Minibinder mutations against a bacterial plasmid maintenance system killer protein

Target, plasmid maintenance system killer protein: MRHVMRYTLAMIKSFVDKATEQLFCEGSSKKLPVDVAGRALRKLDMLDAAVSVGDMRVPPGNRLHALQGDRAGQHAVSVNGQWRICFRFDGEDAYDVEICDYH

Starting minibinder, 80 residues: MEKKAKIKVDGVEIDVELEEDKEDGSLQAVAQVVKDDLVIRTLFYAPLDSETAVVQYHVYRKVGDELELISKGTKVVKIQ

Predicted starting complex, target first:
């Protein structure tokens, strides 16, 4: 049951956009192809379980890295060659979670 | 061909079926088990053709509307 327990006890505390929130909360997205949405959802579940940025280094395909410039203070993990999940950790919680295009 | 793995954390057994992630070139599973006031979240990860998976786990206790981390760790388990 994808939706039941997570929505009252999520460690992700905020999202930048409703589409990302809808994917996490409901398990589907109009914005992304189905296979990309499934991968993104798995990585959002990893992020929701994480208590520090370092937890996101596994799997190595996440390609965890710090962002620069206008996004300094944020990190990203890869969903595929086009999409990534951007987020900011504060304490043990994730904030400002967003699925966005690399470009 | 099904690949399975399990881990026991704080007396709770979590069984998963690993799925191939072709973008990462690996087998993965994410699972959560809730027992009483404990929430145990796991990530299983293995390279393809590995006989073992690495499991990251976090154990939380429900405290009101919040989760409190009480332990975390990493284990290596066999792929069945």
């Amino acid at each position: 049951m994808r939706h039941v327990m997570r929505y009252t006890l999520a460690m992700i505390k905020s999202f930048v956009d409703k589409a990302t929130e809808q994917l996490f909360c409901e398990g589907s997205s109009k914005k992304l192809p189905v296979d990309v949405a499934g991968r993104a959802l798995r990585k959002l579940d990893m992020l929701d379980a994480a208590v520090s940025v370092g937890d996101m280094r596994v799997p190595p395909g996440n390609r965890l890295h710090a962002l620069q410039g206008d996004r300094a203070g944020q990190h990203a993990v890869s969903v595929n060659g086009q999409w990534r999940i951007c987020f900011r950790f504060d304490g043990e919680d994730a904030y400002d979670v967003e699925i966005c295009d690399y470009h | 061909m099904e690949k399975k793995a399990k881990i026991k954390v704080d007396g709770v057994e979590i069984d998963v079926e690993l799925e191939e992630d072709k973008e990462d070139g690996s087998l993965q599973a994410v699972a959560q088990v809730v027992k009483d006031d404990l929430v145990i979240r796991t990530l299983f990860y293995a390279p393809l053709d590995s006989e073992t998976a690495v499991v990251q786990y976090h154990v939380y206790r429900k405290v009101g509307d919040e989760l409190e981390l009480i332990s975390k760790g990493t284990k290596v388990v066999k792929i069945q």

The site spans target helices and loops. Target M46, A49, V51, V58 and P59 form a nonpolar surface, bordered by basic R39, R42 and K43 and acidic D48 and D55. The binder meets it with several strands and an acidic loop.

All structures and outcomes here are computed predictions, not measurements. Each round mutates the working design, the best binder so far.

1. Q: Is the D24E variant a weaker or stronger partner for the target? A: Stronger, by prediction. In the binder's loop, aspartate forms salt bridges with target R39 and K43 and touches G61. Glutamate trades the bridges for a hydrogen bond to the target's G61 backbone, perhaps helped by its longer reach. D24E is kept.

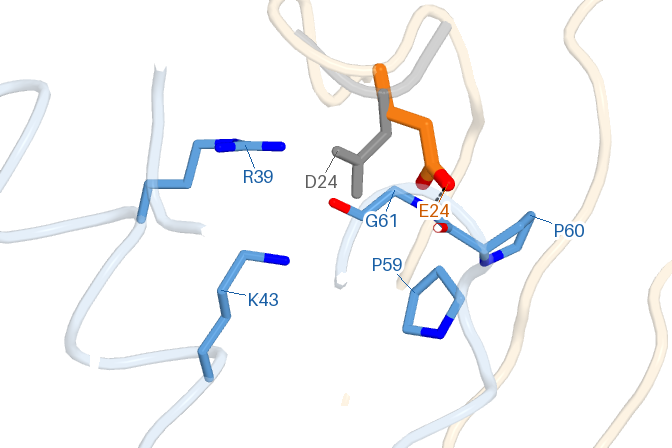
D24E near target R39, K43 and G61, with the old side chain gray, the new one orange and target residues blue. The close-ups each come from a single predicted structure, whose polar contacts are dashed; some don't hold up in repeat predictions, and the text doesn't count them.

2. Q: Would D21K with L67W be a step backward? A: Yes, predicted binding worsens greatly. Binder D21 pairs with target R39 and R42, while binder L67 rests on target L9 and M11. The variant cannot be placed reliably. Lysine facing arginines suggests repulsion, but the bulky tryptophan may also contribute.

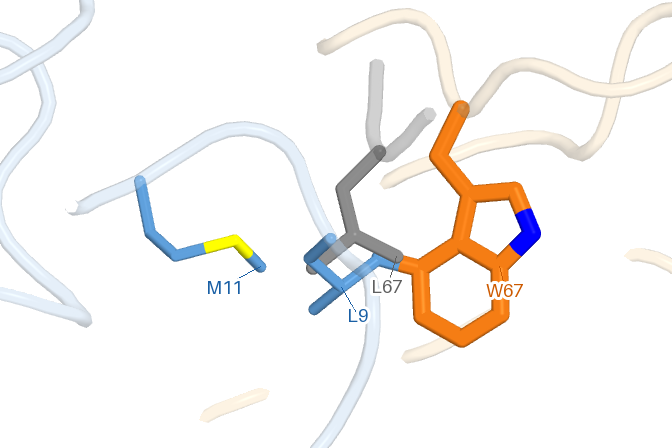
L67W near target L9 and M11.

3. Q: Are E23D, L69V and K72M expected to increase affinity? A: No; little change is expected. Binder D23 gives up target N80 but forms a salt bridge with R39, while binder M72 loses lysine's bridge to target D55. Binder V69 and M72 still touch target V51. Gains and losses may cancel, and the working design stays.

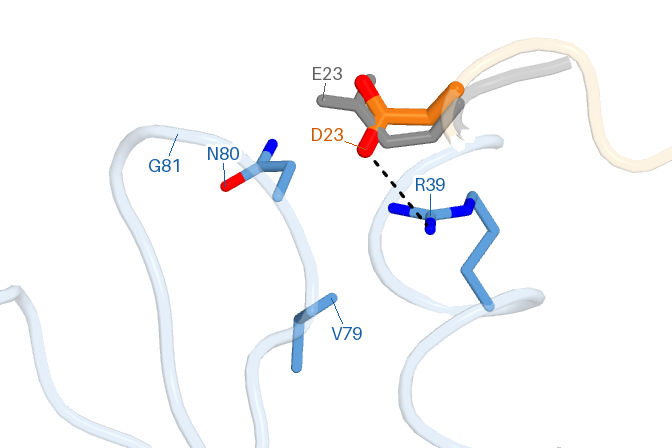
E23D near target R39 and N80.

4. Q: Does binding survive L69F intact? A: Yes, and it is predicted to improve greatly. On strand 7, leucine touches target V51; phenylalanine reaches E92 as well. Binder L43 and H58 also gain contacts, suggesting that the ring helps seat the sheet. L69F is kept.

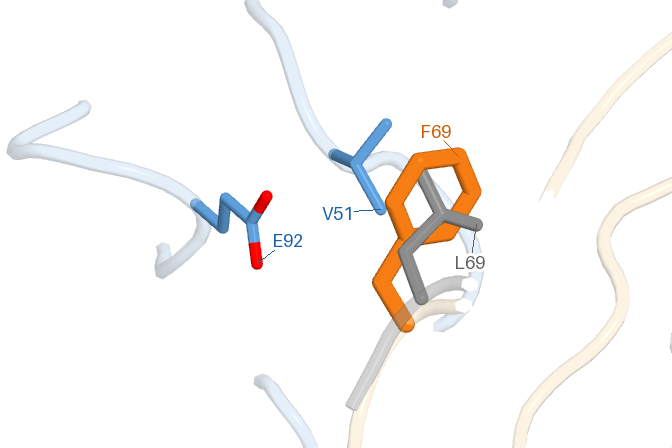
L69F near target V51 and E92.

5. Q: Does E24D make a weaker or stronger partner? A: Weaker, the prediction says. The shorter side chain still touches target G61 but loses the backbone hydrogen bond, supporting the idea that reach matters here. Binder E24 stays.

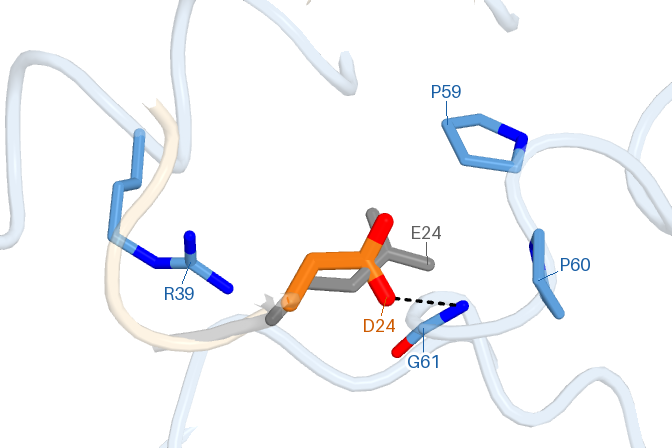
E24D near target R39 and G61.

6. Q: Would L43F set this binder back? A: Yes, modelled binding worsens sharply. Either side chain on strand 5 meets target M46, V58 and P59. Other contacts rearrange, with binder Q28, V30 and K62 losing their packing against target P59, M46 and L9, respectively. The rigid ring may fit poorly here.

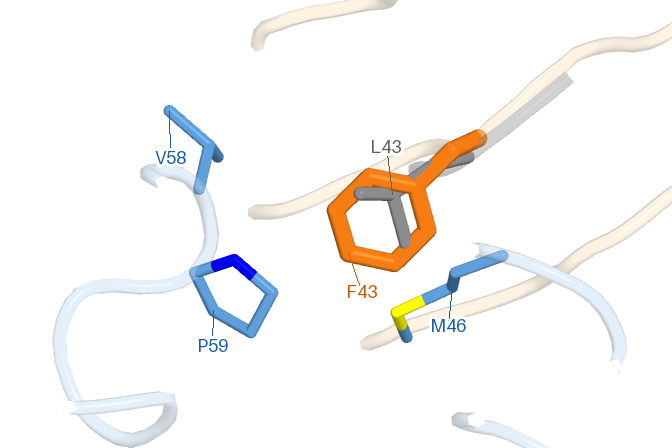
L43F near target M46, V58 and P59.

7. Q: Is H58W expected to increase affinity? A: No; essentially no change is expected. Like histidine, tryptophan on strand 6 lies against target A49, V51 and D55 and hydrogen-bonds to D55. A larger ring apparently fits, but it is not adopted.

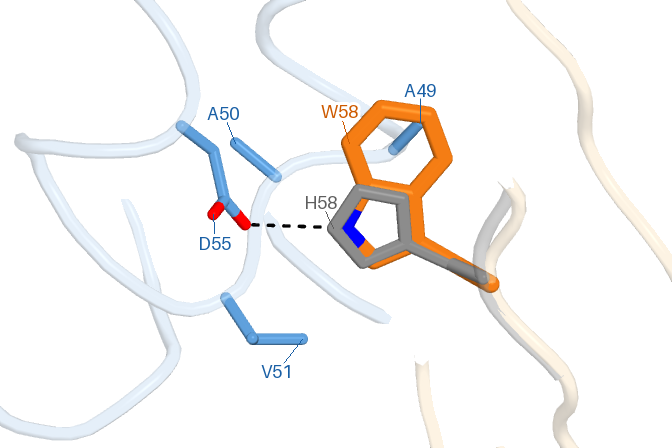
H58W near target A49, V51 and D55.

8. Q: Does binding survive Q28Y with H58R intact? A: No, it is predicted to weaken severely. Binder Q28 and H58 hydrogen-bond to target R42 and D55, respectively. The variant has no trustworthy bound arrangement, so contacts cannot show which mutation is responsible.

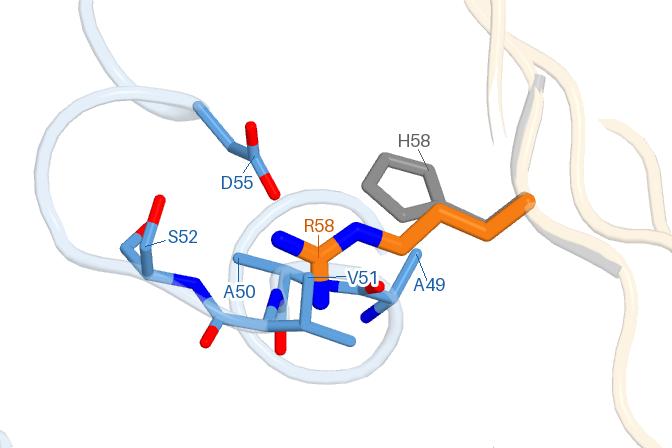
H58R near target A49, V51 and D55, with the variant laid onto the earlier design's pose.

9. Q: Is the Y45V variant a weaker or stronger partner? A: Weaker, as modelled. Tyrosine on strand 5 covers target P59 and P60, whereas valine reaches only P59, and neighboring packing thins. Aromatic rings stack well against proline, which may explain the loss.

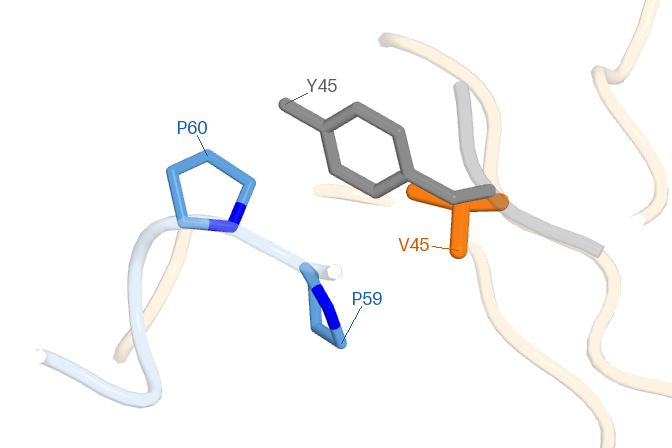
Y45V near target P59 and P60.

10. Q: Would Y60F be a step backward? A: No, a predicted step forward. Removing the hydroxyl on strand 6 sacrifices a hydrogen bond to the target's A49 backbone, but the ring keeps target M11 and A49 and adds V51. This patch seems to prefer a nonpolar ring. Y60F is kept.

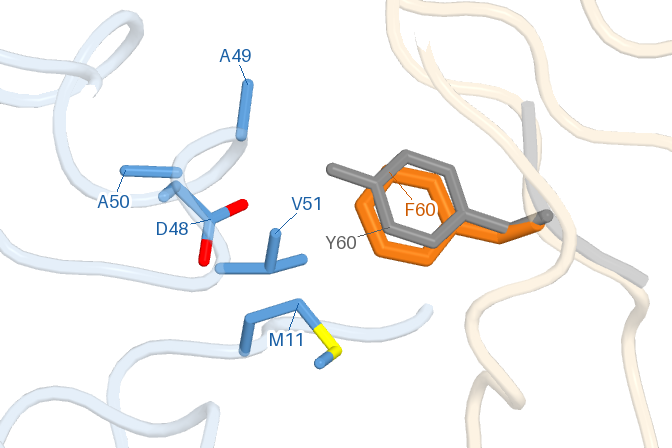
Y60F near target M11, A49 and V51.

11. Q: Is L43F expected to increase affinity with binder F60 in place? A: No; a decrease is expected. The ring again keeps leucine's partners, target M46, V58 and P59, while binder Q56 loses its hydrogen bond to the target's D55 backbone. The cost again seems to fall on neighbors.

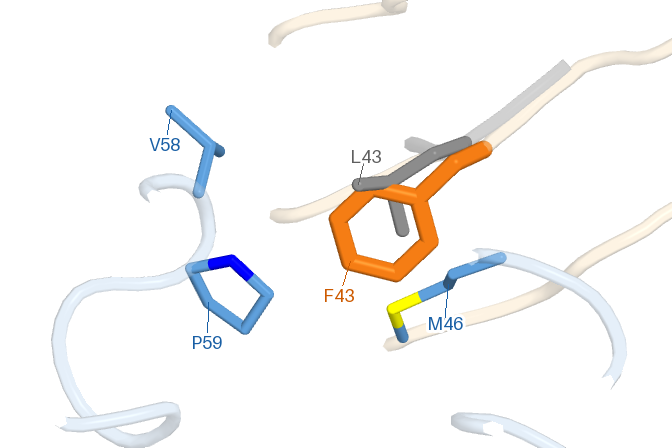
L43F beside target M46, V58 and P59.

12. Q: Does binding survive H58D with E66S intact? A: No, computed binding weakens greatly. Binder D58 replaces histidine's packing and hydrogen bond with a negative charge beside target D55. Binder S66 loses only a glancing contact with target L9. Repulsion and lost packing at position 58 are the likelier causes, though neither mutation is tested alone.

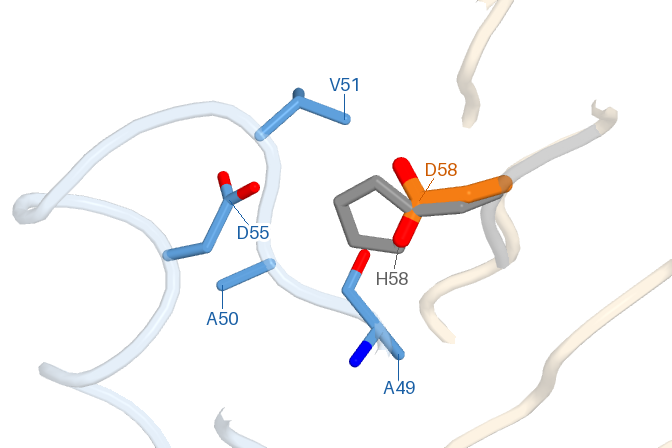
H58D near target A49, V51 and D55.

13. Q: Do V30E, Q32L and Q56M make a weaker or stronger partner? A: Much weaker, by prediction, and the binder sits differently. Binder V30 rests on target R42 and M46, whereas glutamate lands near target D45 and probably repels it. Binder position 32 moves from target Y7 to M5, and binder M56 swaps a backbone hydrogen bond for packing. Their effects cannot be separated.

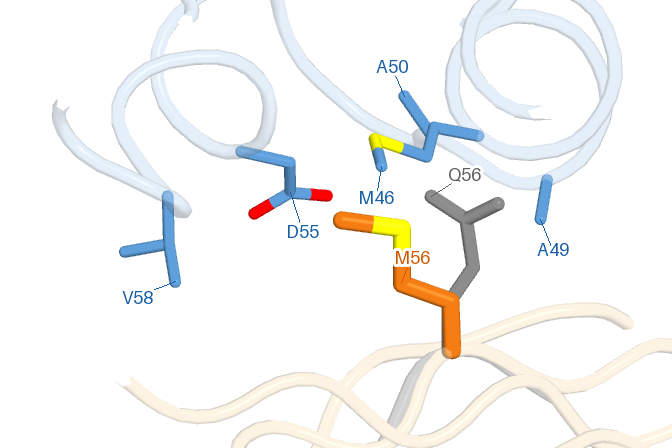
Q56M near target M46, A49 and D55, with the old binder laid onto the new pose.

14. Q: Would E24G be a step backward? A: Yes, predicted binding worsens. Glycine loses the hold on target G61. Binder D21 and Q28 also lose their bonds to target R42, although binder E19 picks it up. A floppier loop may be responsible.

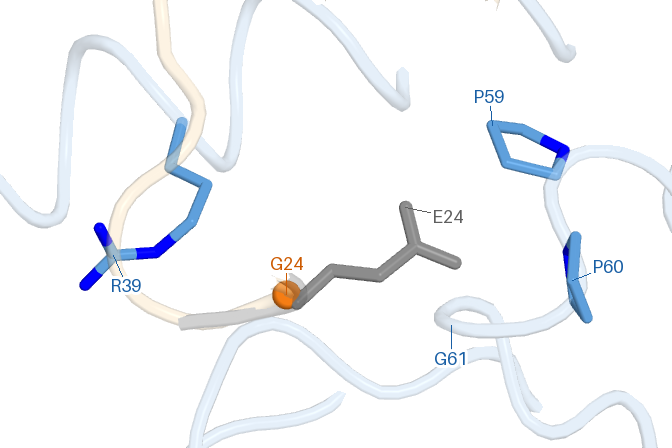
E24G near target R39 and G61.

15. Q: Are L43P and H58F expected to increase affinity? A: Yes, an increase is expected. Binder P43 leaves target M46, V58 and P59 for A49. Binder F58 loses the hydrogen bond to target D55 but extends its packing to A50. Nonpolar coverage may outweigh that bond, though the credit belongs to the pair. Both are kept.

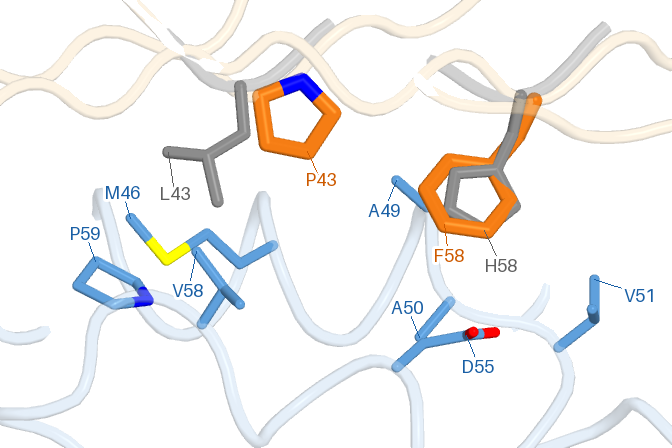
H58F and L43P near target M46, A49, A50 and D55.

16. Q: Does binding survive R41K, P43V and V54Q intact? A: Yes, and modelled binding improves. Binder K41 retains arginine's bonds to target D48 but loses the L9 backbone. Binder V43 moves from target A49 to M46, and binder Q54 newly grazes target V58. Valine suits a strand better than proline, a plausible but unisolated contribution. All three are kept.

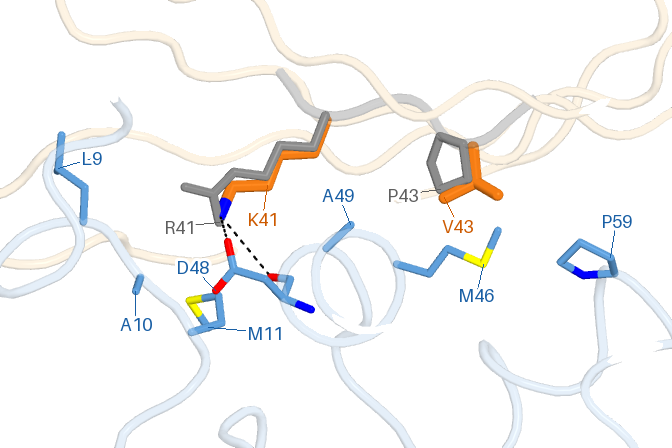
R41K and P43V near target L9, M46, D48 and A49.

17. Q: Do K41R, Y45L and F69R make a weaker or stronger partner? A: Far weaker, as computed. Binder R41 regains the target's L9 backbone and binder R69 forms a salt bridge with target E92, but binder L45 loses target V58 and P60, and the pose shifts. The new polar bonds apparently cannot replace the aromatic rings.

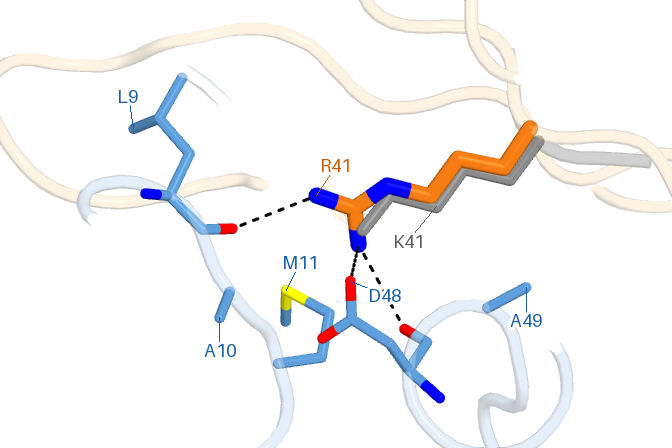
K41R near target L9, D48 and A49.

18. Q: Would Q28V, V43R and F58Y be a step backward? A: Yes, predicted binding falls steeply. Binder V28 loses the hydrogen bond to target R42 and trades P59 for M46. Binder R43 bonds to the target backbone at D55 and V58, and binder Y58 to target D55, while binder Q56 loses its backbone bond. Burying arginine beside target M46 may be costly, but the contacts do not settle the cause.

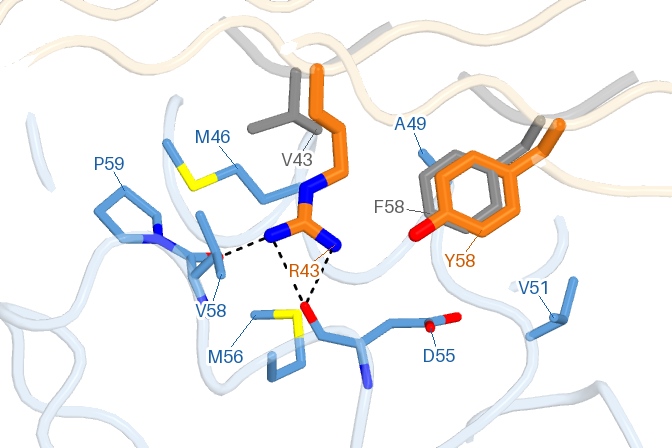
F58Y and V43R near target M46, D55 and V58.

19. Q: Is K72S expected to increase affinity? A: No; it is expected to stay about level. Lysine on strand 7 touches target V51 and pairs with D55, while serine makes no lasting contact. The salt bridge may be worth little in water. The working design retains K72.

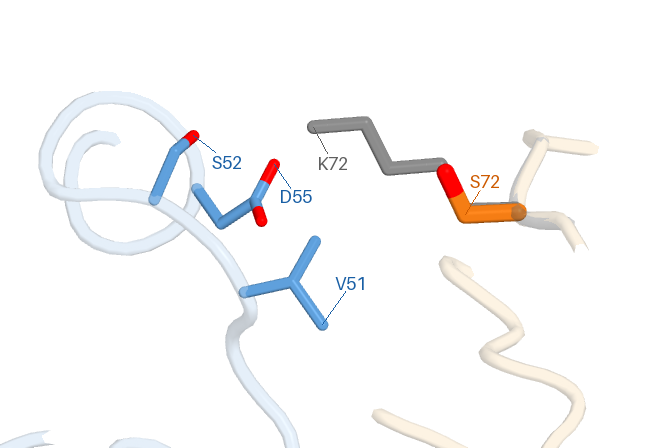
K72S near target V51, S52 and D55.

The best design overall comes from round 16 and is predicted to bind far better than the start: MEKKAKIKVDGVEIDVELEEDKEEGSLQAVAQVVKDDLVIKTVFYAPLDSETAQVQYFVFRKVGDELEFISKGTKVVKIQ

It carries D24E, R41K, L43V, V54Q, H58F, Y60F and L69F.

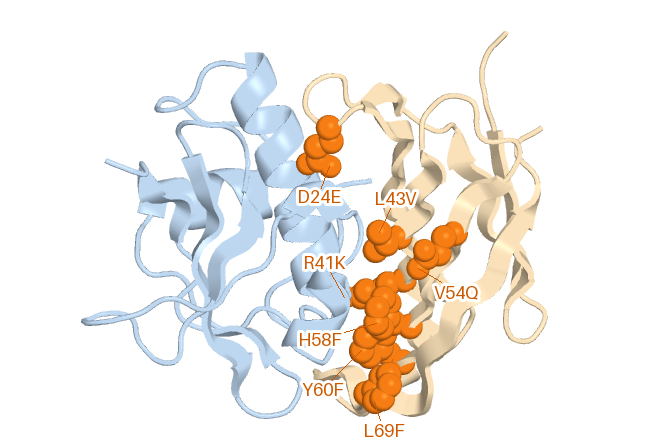
The final complex, with the target pale blue, the binder pale orange and side chains that differ from the start as orange spheres.

For this target, the predictions favor aromatic rings over the nonpolar surface: binder F58, F60 and F69 around target V51, and binder Y45 across target V58, P59 and P60. Against target M46, they favor compact nonpolar side chains at binder positions 30 and 43.

At the borders, they favor complementary polar groups. Binder E19, D21 and E24 face target R39, R42 and K43, with glutamate preferred to aspartate or glycine at position 24. Binder Q28 hydrogen-bonds to target R42, binder Q56 to the target's D55 backbone, and binder K41 pairs with target D48. Binder K72 appears dispensable.

The predictions disfavor phenylalanine at binder position 43 and shrinking binder Y45. Less certainly, since these mutations come in combinations, they disfavor arginine at binder positions 43, 58 and 69, a positive charge facing target R39 and R42, and acids beside target D45 or D55.